# Mutations in a minibinder against a DUF718 domain-containing protein

The target is a DUF718 domain-containing protein from Pseudomonadota.

Target sequence: MSKYISTVRFLVKDGAGDEFVARHEANFHVAEVAQSFIVKTGERTFAFVAIFDSEQRLIDARPKMIASLDSVRDLLEEISPELGVTDPASGPIVFER

Starting binder sequence: FSGLSREERRRLRRIIKRIRKPLHRRLESIEYFGPPVSEEEERAAERIRRRLRILARIDKALR

The predicted pose of the binder on its target:
């Protein structure tokens, strides 16, 4: 059974980084997630990472994950017309040390 | 398109942005954080992505 990882990159409005993290901390309550992180990758760029014990756990969690996104949506800028405000990438974990 | 003023292009870009927002929201409900749950949802996501690509090309042409 493969663990599953989901990543999402965000562009946060100028000056909104601390509030973005604070709102995520306050509103992210998803029991299906085994482990998660907010990563600051630049002045206004962040990544969310969530690890699930299985793909089904992610599917079950999706409504709660979207609710968490909605709680910070007003702090986000459009990354591109194609992506909108999120740049997601997800998949099974194929190597873990 | 040719012959449009800068203000007309900005107005069209705002309209296109309004059309894109619900498409992104629908796509999120199908595949945010992971795969679609069914073949029907996968096909719906493909249709949405095609529409978004067209709208992105129009937006770039209006810059």
């Amino acid at each position: 059974m493969s663990k599953y990882i989901s990543t999402v990159r965000f562009l946060v409005k100028d000056g909104a980084g601390d509030e973005f993290v604070a709102r995520h901390e306050a509103n992210f309550h998803v029991a299906e997630v085994a482990q998660s992180f907010i990563v600051k990758t630049g002045e206004r760029t962040f990544a969310f990472v969530a690890i699930f014990d299985s793909e089904q756990r992610l599917i079950d969690a999706r409504p709660k994950m979207i609710a968490s996104l909605d709680s910070v949506r007003d702090l986000l800028e459009e990354i591109s017309p194609e992506l909108g405000v999120t740049d997601p990438a997800s998949g099974p974990i194929v190597f873990e040390r | 398109f040719s012959g449009l003023s800068r203000e007309e292009r900005r107005r069209l870009r705002r309209i296109i942005k309004r059309i894109r927002k619900p498409l992104h929201r629908r796509l999120e409900s199908i595949e945010y954080f992971g795969p679609p749950v069914s073949e029907e949802e996968e096909r719906a996501a493909e249709r949405i992505r095609r529409r978004l690509r067209i709208l992105a090309r129009i937006d770039k042409a209006l810059r």

All structures and outcomes described here come from computational prediction and assessment of the interface, not from measurement.

## Trial 1: K60R

K60R is predicted to make the binder superior to the starting design. In the binder's second helix, K60 has no steady target contact, whereas R60 forms a salt bridge with target E82, perhaps because arginine's broad charged group reaches the carboxylate more easily. Binder A56 also gains packing against target P81. This design becomes the reference, the best so far, on which the next trial builds.

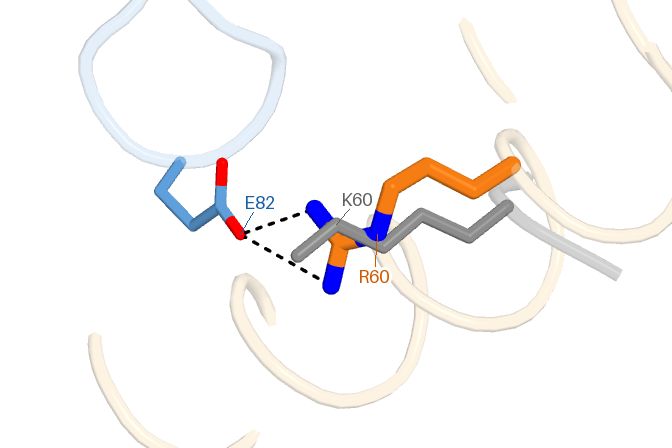
K60R beside target E82, with the old side chain in gray, the new one in orange and the target in blue. In every panel, a dashed line is a polar contact in that particular model; only those that persist from model to model count as bonds in the text.

## Trial 2: F33L and V37N

Together, F33L and V37N are expected to strengthen binding. Both lie in the binder's loop. L33 keeps the packing on target S6, V8, L58 and M65 and the backbone hydrogen bond to S6, gives up F48 and adds a backbone bond to S90. Binder position 37 trades packing on target I59 for a hydrogen bond to R62, and binder Y32 leaves target T86. This trial alone cannot divide the credit, and both mutations are carried forward.

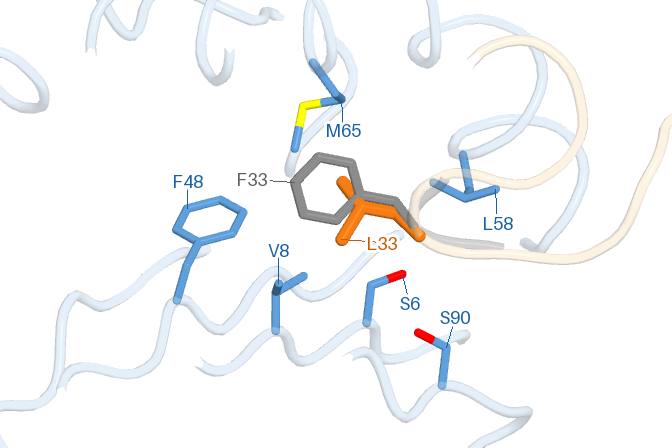
F33L among target S6, V8, F48, L58, M65 and S90.

## Trial 3: L52F

Predicted affinity is compromised by L52F. In the binder's second helix, L52 only grazes target P81 and E82, and F52 grazes E82 alone. The ring adds bulk without adding packing, although such marginal contacts do not clearly explain the loss. L52 stays.

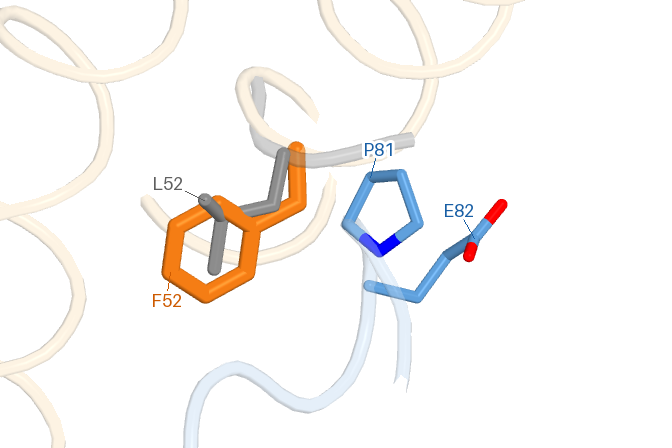
L52F near target P81 and E82.

## Trial 4: H24R and P35F

With H24R and P35F in place, the binder is modelled to bind far worse. H24, in its first helix, hydrogen-bonds to the backbone of target P81 and rests against L83 and G84. Binder loop residue P35 lies against target Y4 and E55 and makes a backbone hydrogen bond to R62. The mutant cannot be placed reliably on the target, so its contacts and each mutation's share of the loss are unknown. Neither is kept.

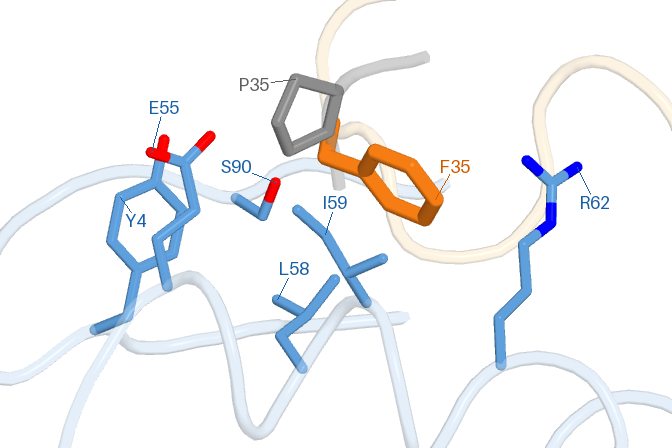
P35F with target Y4, E55, L58, I59, R62 and S90.

## Trial 5: H24N and A56K

The pair H24N and A56K greatly underperforms the reference in predicted binding. The shorter N24 loses histidine's contacts with target P81, L83 and G84, and K56, in the binder's second helix, loses alanine's packing on target E82. The binder shifts: its R20 leaves target E78 and P81, and its Y32 loses a backbone bond to target R62. New packing on target V85, T86 and E55 apparently fails to compensate, and the pair is discarded.

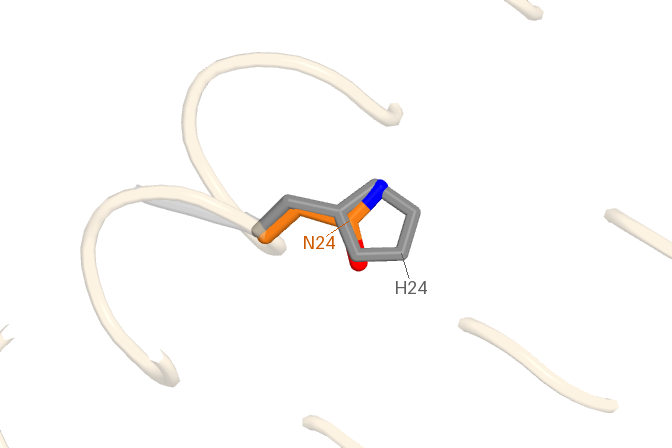
H24N, with the old binder laid onto the new pose and no target residue close enough to draw.

## Trial 6: Y32F and L33Y

Y32F with L33Y makes the binder far inferior in computed binding. In the binder's loop, F32 keeps contact with target V8 and L69 and the backbone bond to R62, but exchanges packing on R62, M65 and I66 for T86 and P88. Binder Y33 reaches target F48 while losing L58 and the bond to S90. The larger residue at 33 may displace its neighbour, though the missing hydroxyl at 32 could also matter. The reference stands.

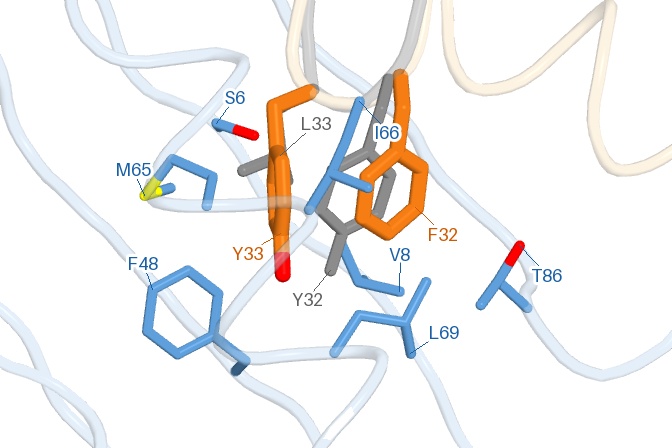
L33Y and Y32F among target S6, V8, F48, M65, I66, L69 and T86.

## Trial 7: I30Q and L33F

The prediction is that I30Q and L33F together weaken binding. At the end of the binder's first helix, I30 makes a backbone hydrogen bond to target R62, which Q30 merely brushes. Binder F33 regains target F48 but loses the backbone bond to S90. Either change could contribute, and neither is retained.

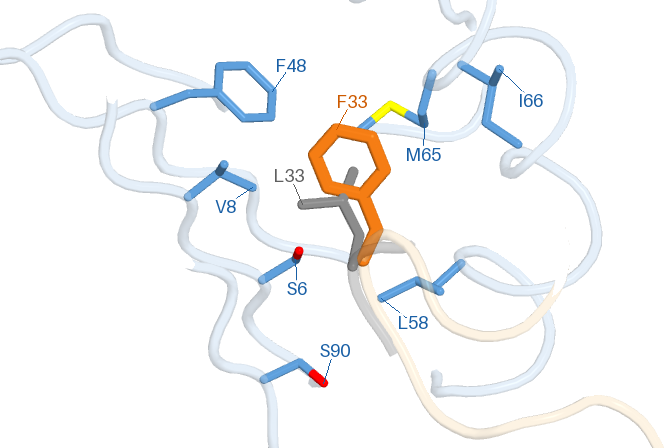
L33F among target S6, V8, F48, L58, M65, I66 and S90.

## Trial 8: Y32E and L33Q

Modelled affinity is severely compromised by Y32E with L33Q. In the reference, these two binder residues cover a largely nonpolar target surface that includes V8, L58, M65, I66 and L69. The mutant has no dependable bound arrangement. A likely reason is the cost of burying a charge and a polar amide against that surface, and both mutations are dropped.

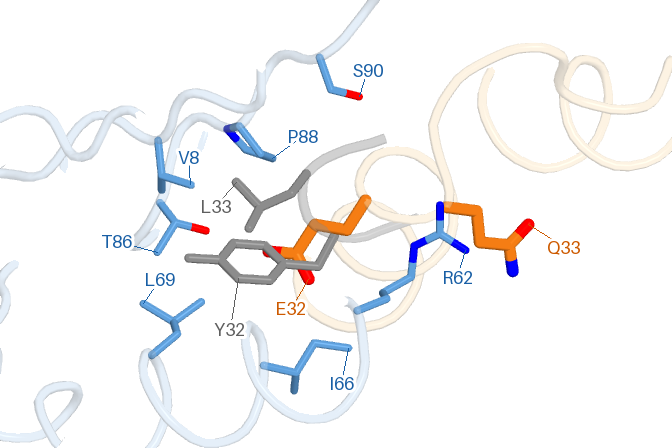
Y32E and L33Q with target V8, R62, I66, L69, T86, P88 and S90.

## Trial 9: L33F

With L33F alone, the binder is expected to bind far worse. F33 keeps its backbone bond to target S6 and gains packing on R62, but loses V8 and the bond to S90, while binder Y32 picks up target T86. The rigid ring seems to fit less well than leucine, which points to F33L as the useful mutation in trial 2. The contacts do not clearly explain why the loss is smaller alongside I30Q. L33 remains.

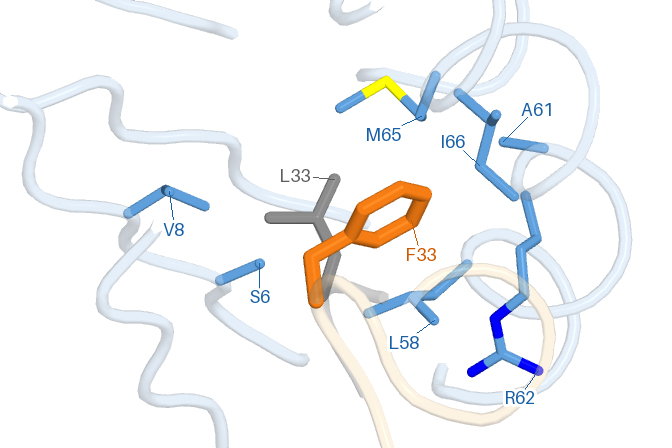
L33F among target S6, V8, L58, A61, R62, M65 and I66.

## Trial 10: N37V

The reversion N37V outperforms the reference in predicted binding. This binder loop position gives up its hydrogen bond to target R62 and again sits against I59, while binder Y32 loses contact with target V8. Covering a nonpolar isoleucine may be worth more than a hydrogen bond that competes with water. The new reference is the starting design plus F33L and K60R.

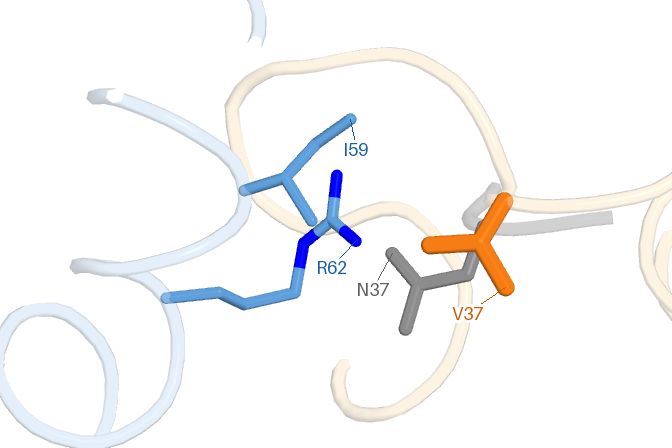
N37V beside target I59 and R62.

## Trial 11: S29Q and L33A

S29Q with L33A leaves computed binding about on par with the reference. Position 29, in the binder's first helix, only skims target R62 and I66 with either side chain. Binder A33 keeps the backbone bond to target S6 but loses the bond to S90 and the packing on S6, V8 and M65. Binder Y32 regains target V8, which may partly compensate. The pair is not adopted.

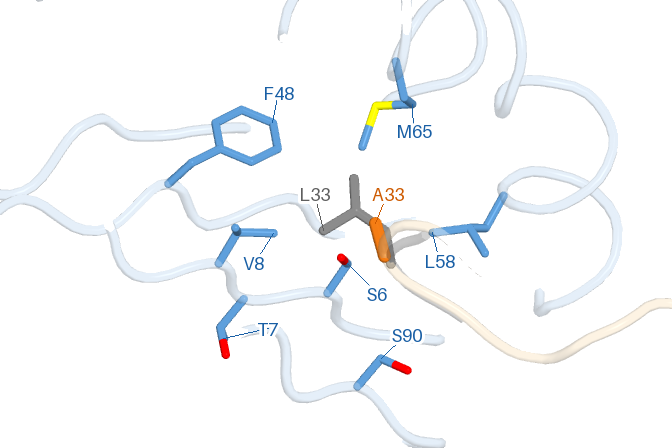
L33A among target S6, T7, V8, F48, L58, M65 and S90.

## Trial 12: L33Y

L33Y is expected to weaken binding sharply. Y33 keeps leucine's packing partners and adds target F48, but loses the backbone bond to S90, and binder Y32 gains target V8 and T86. Alanine also loses the S90 bond with no evident penalty, so aromatic bulk that disturbs the loop's seating is the likelier cause. The reference is unchanged.

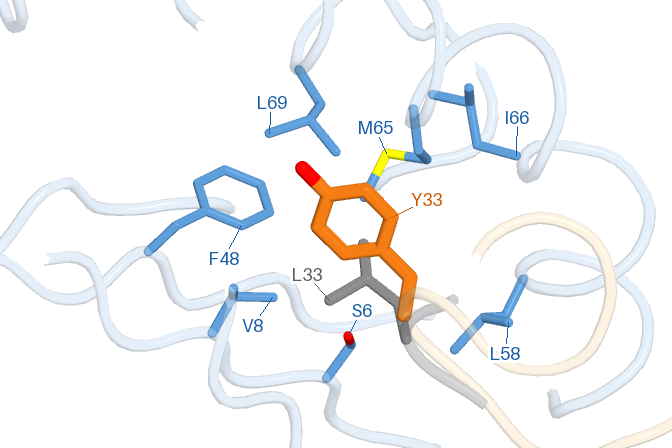
L33Y among target S6, V8, F48, L58, M65, I66 and L69.

## Trial 13: A56K

Predicted affinity falls steeply with A56K. Binder A56 fits against target P81 and E82, whereas K56 makes no lasting contact, and the salt bridge from binder R60 to target E82 disappears. Although lysine could in principle pair with E82, its length probably keeps the second helix from approaching this target loop. It may also account for much of the loss in trial 5. A56 is kept.

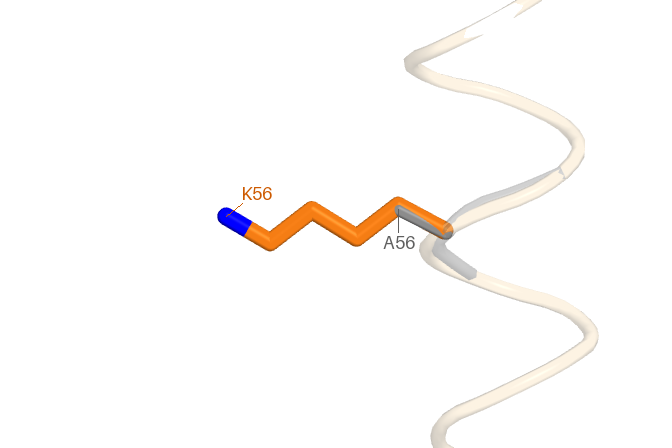
A56K, with the old binder superposed on the new pose and no target residue near enough to show.

## Trial 14: R51I

With R51I in place, the binder is modelled to bind about as well as before. Neither side chain at this second-helix position engages the target steadily. A salt bridge appears elsewhere, between binder R25 and target D70, without a clear net benefit. The mutation is not carried forward.

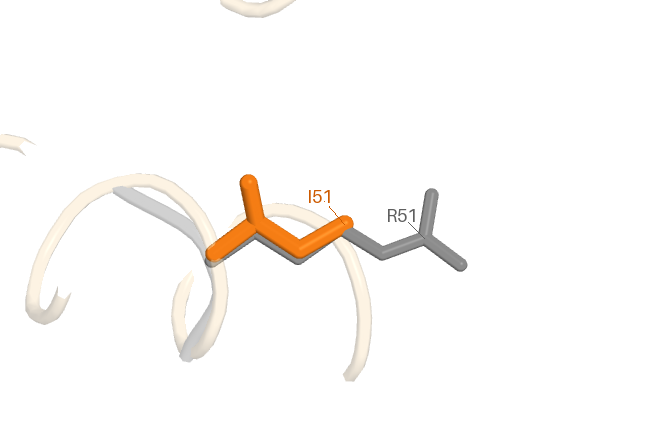
R51I, with no target residue close enough to draw.

## Trial 15: I16L and S29Q

The combination of I16L and S29Q outperforms the reference in computed binding. Both lie in the binder's first helix. Position 16 has no steady target contact before or after, and position 29 stays at the fringe of target R62 and I66. The contacts do not explain the gain. Leucine and glutamine generally favor helices more than isoleucine and serine, so a steadier helix is one possibility. Neither mutation is tested alone, and both enter the reference.

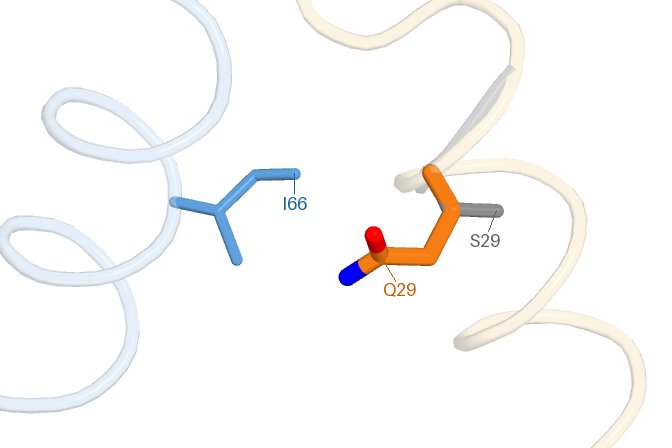
S29Q near target I66.

## Trial 16: E46R

E46R is predicted to leave the binder roughly level with the reference. Neither glutamate nor arginine at this site in the binder's second helix holds a target contact, which probably explains why the charge reversal matters little. E46 stays.

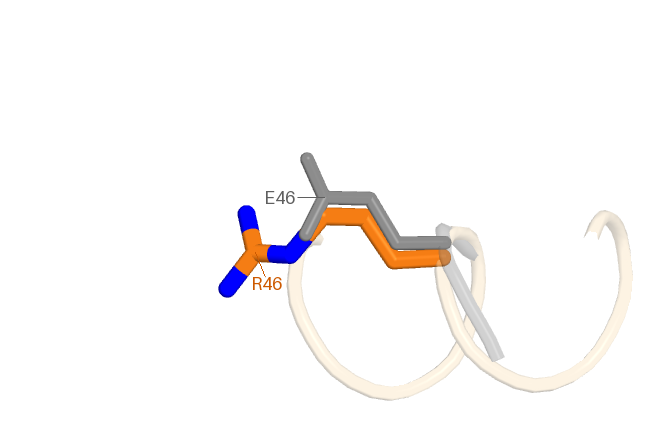
E46R, with no target residue near enough to show.

## Trial 17: L33A and E46R

L33A with E46R is expected to leave binding essentially unchanged. Binder A33 again retains only the backbone bond to target S6, binder Y32 regains target V8, and binder R46 makes no steady contact. Since E46R alone is about neutral, alanine itself appears to be tolerated at position 33. Neither mutation is adopted.

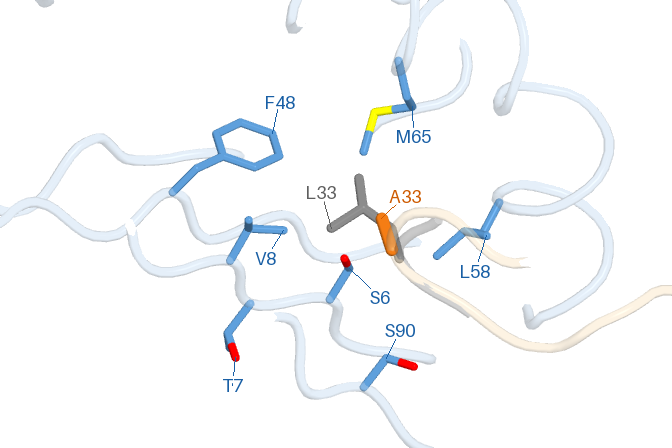
L33A with target S6, T7, V8, F48, L58, M65 and S90.

## Trial 18: L33Y

On the current reference, L33Y heavily compromises modelled affinity. Y33 adds packing on target F48 and L58 and loses the bond to S90, while binder Y32 leaves target M65 for V8 and T86. As in trial 12, the ring seems to win its extra contacts at the expense of the loop's overall fit. L33 is retained.

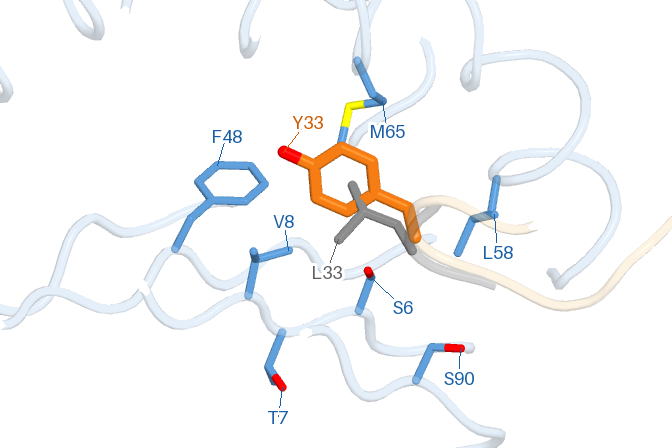
L33Y among target S6, T7, V8, F48, L58, M65 and S90.

## Trial 19: E31W

With E31W in place, the binder is predicted to bind far worse. In the binder's loop, E31 makes only glancing contact with target R62. W31 instead lies against target P88, and binder Y32 regains target V8. These contacts do not account for the loss, which might reflect the removal of a negative charge near target R62 or strain from the large indole. The mutation is discarded.

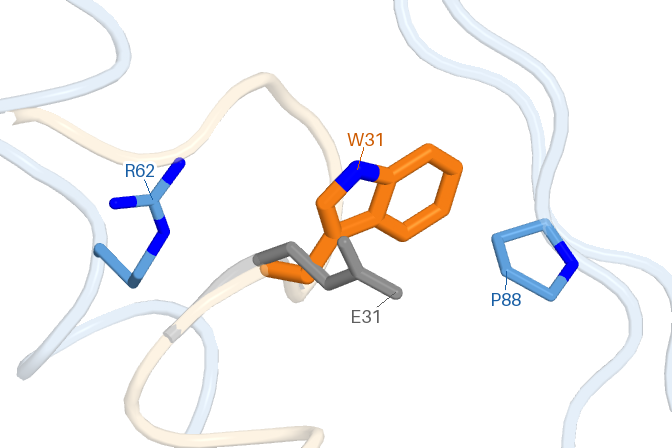
E31W with target R62 and P88.

## The final design

The best design overall comes from trial 15 and carries I16L, S29Q, F33L and K60R. Its predicted binding is far better than that of the starting design, and its interface is modelled with confidence.

Final binder sequence: FSGLSREERRRLRRILKRIRKPLHRRLEQIEYLGPPVSEEEERAAERIRRRLRILARIDRALR

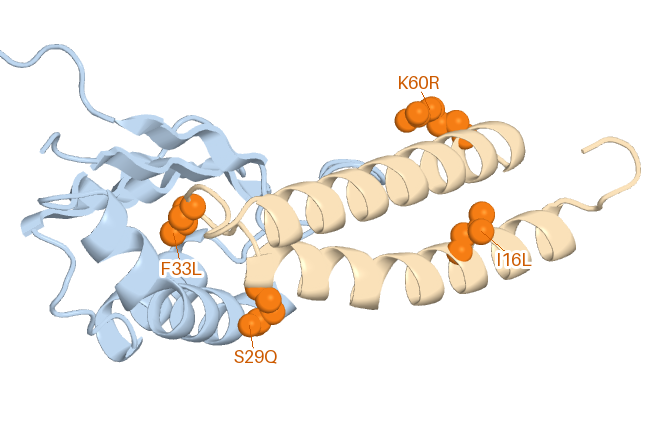
The whole final complex, with the target in pale blue, the binder in pale orange and the side chains that differ from the start as orange spheres.

## What the target wants from a binder

The predictions favor a binder whose residues 30 to 35 offer backbone hydrogen bonds to target R62, S6 and S90, with largely nonpolar packing around them. Binder Y32 covers target M65, I66 and L69, and binder P35 covers target Y4 and E55, although both are mutated only in pairs. Binder position 33 suits leucine and tolerates alanine, and position 37 does better with valine against target I59 than with asparagine.

The binder's helices hold the target loop from E78 to G84. Here the predictions favor a small alanine at binder position 56 and arginine at 60, paired with target E82. The best design also keeps binder H24 against target P81, L83 and G84, and salt bridges from binder R20 and E28 to target E78 and R73, respectively. Binder L16 and Q29 help as a pair, while the mutations tried at 46 and 51 make little difference.

The predictions argue against aromatic rings at binder position 33, tryptophan at 31, phenylalanine at 52, lysine at 56 and the polar pair E32 and Q33. Both pairs that replace binder H24 also fare badly, though its own share is not isolated.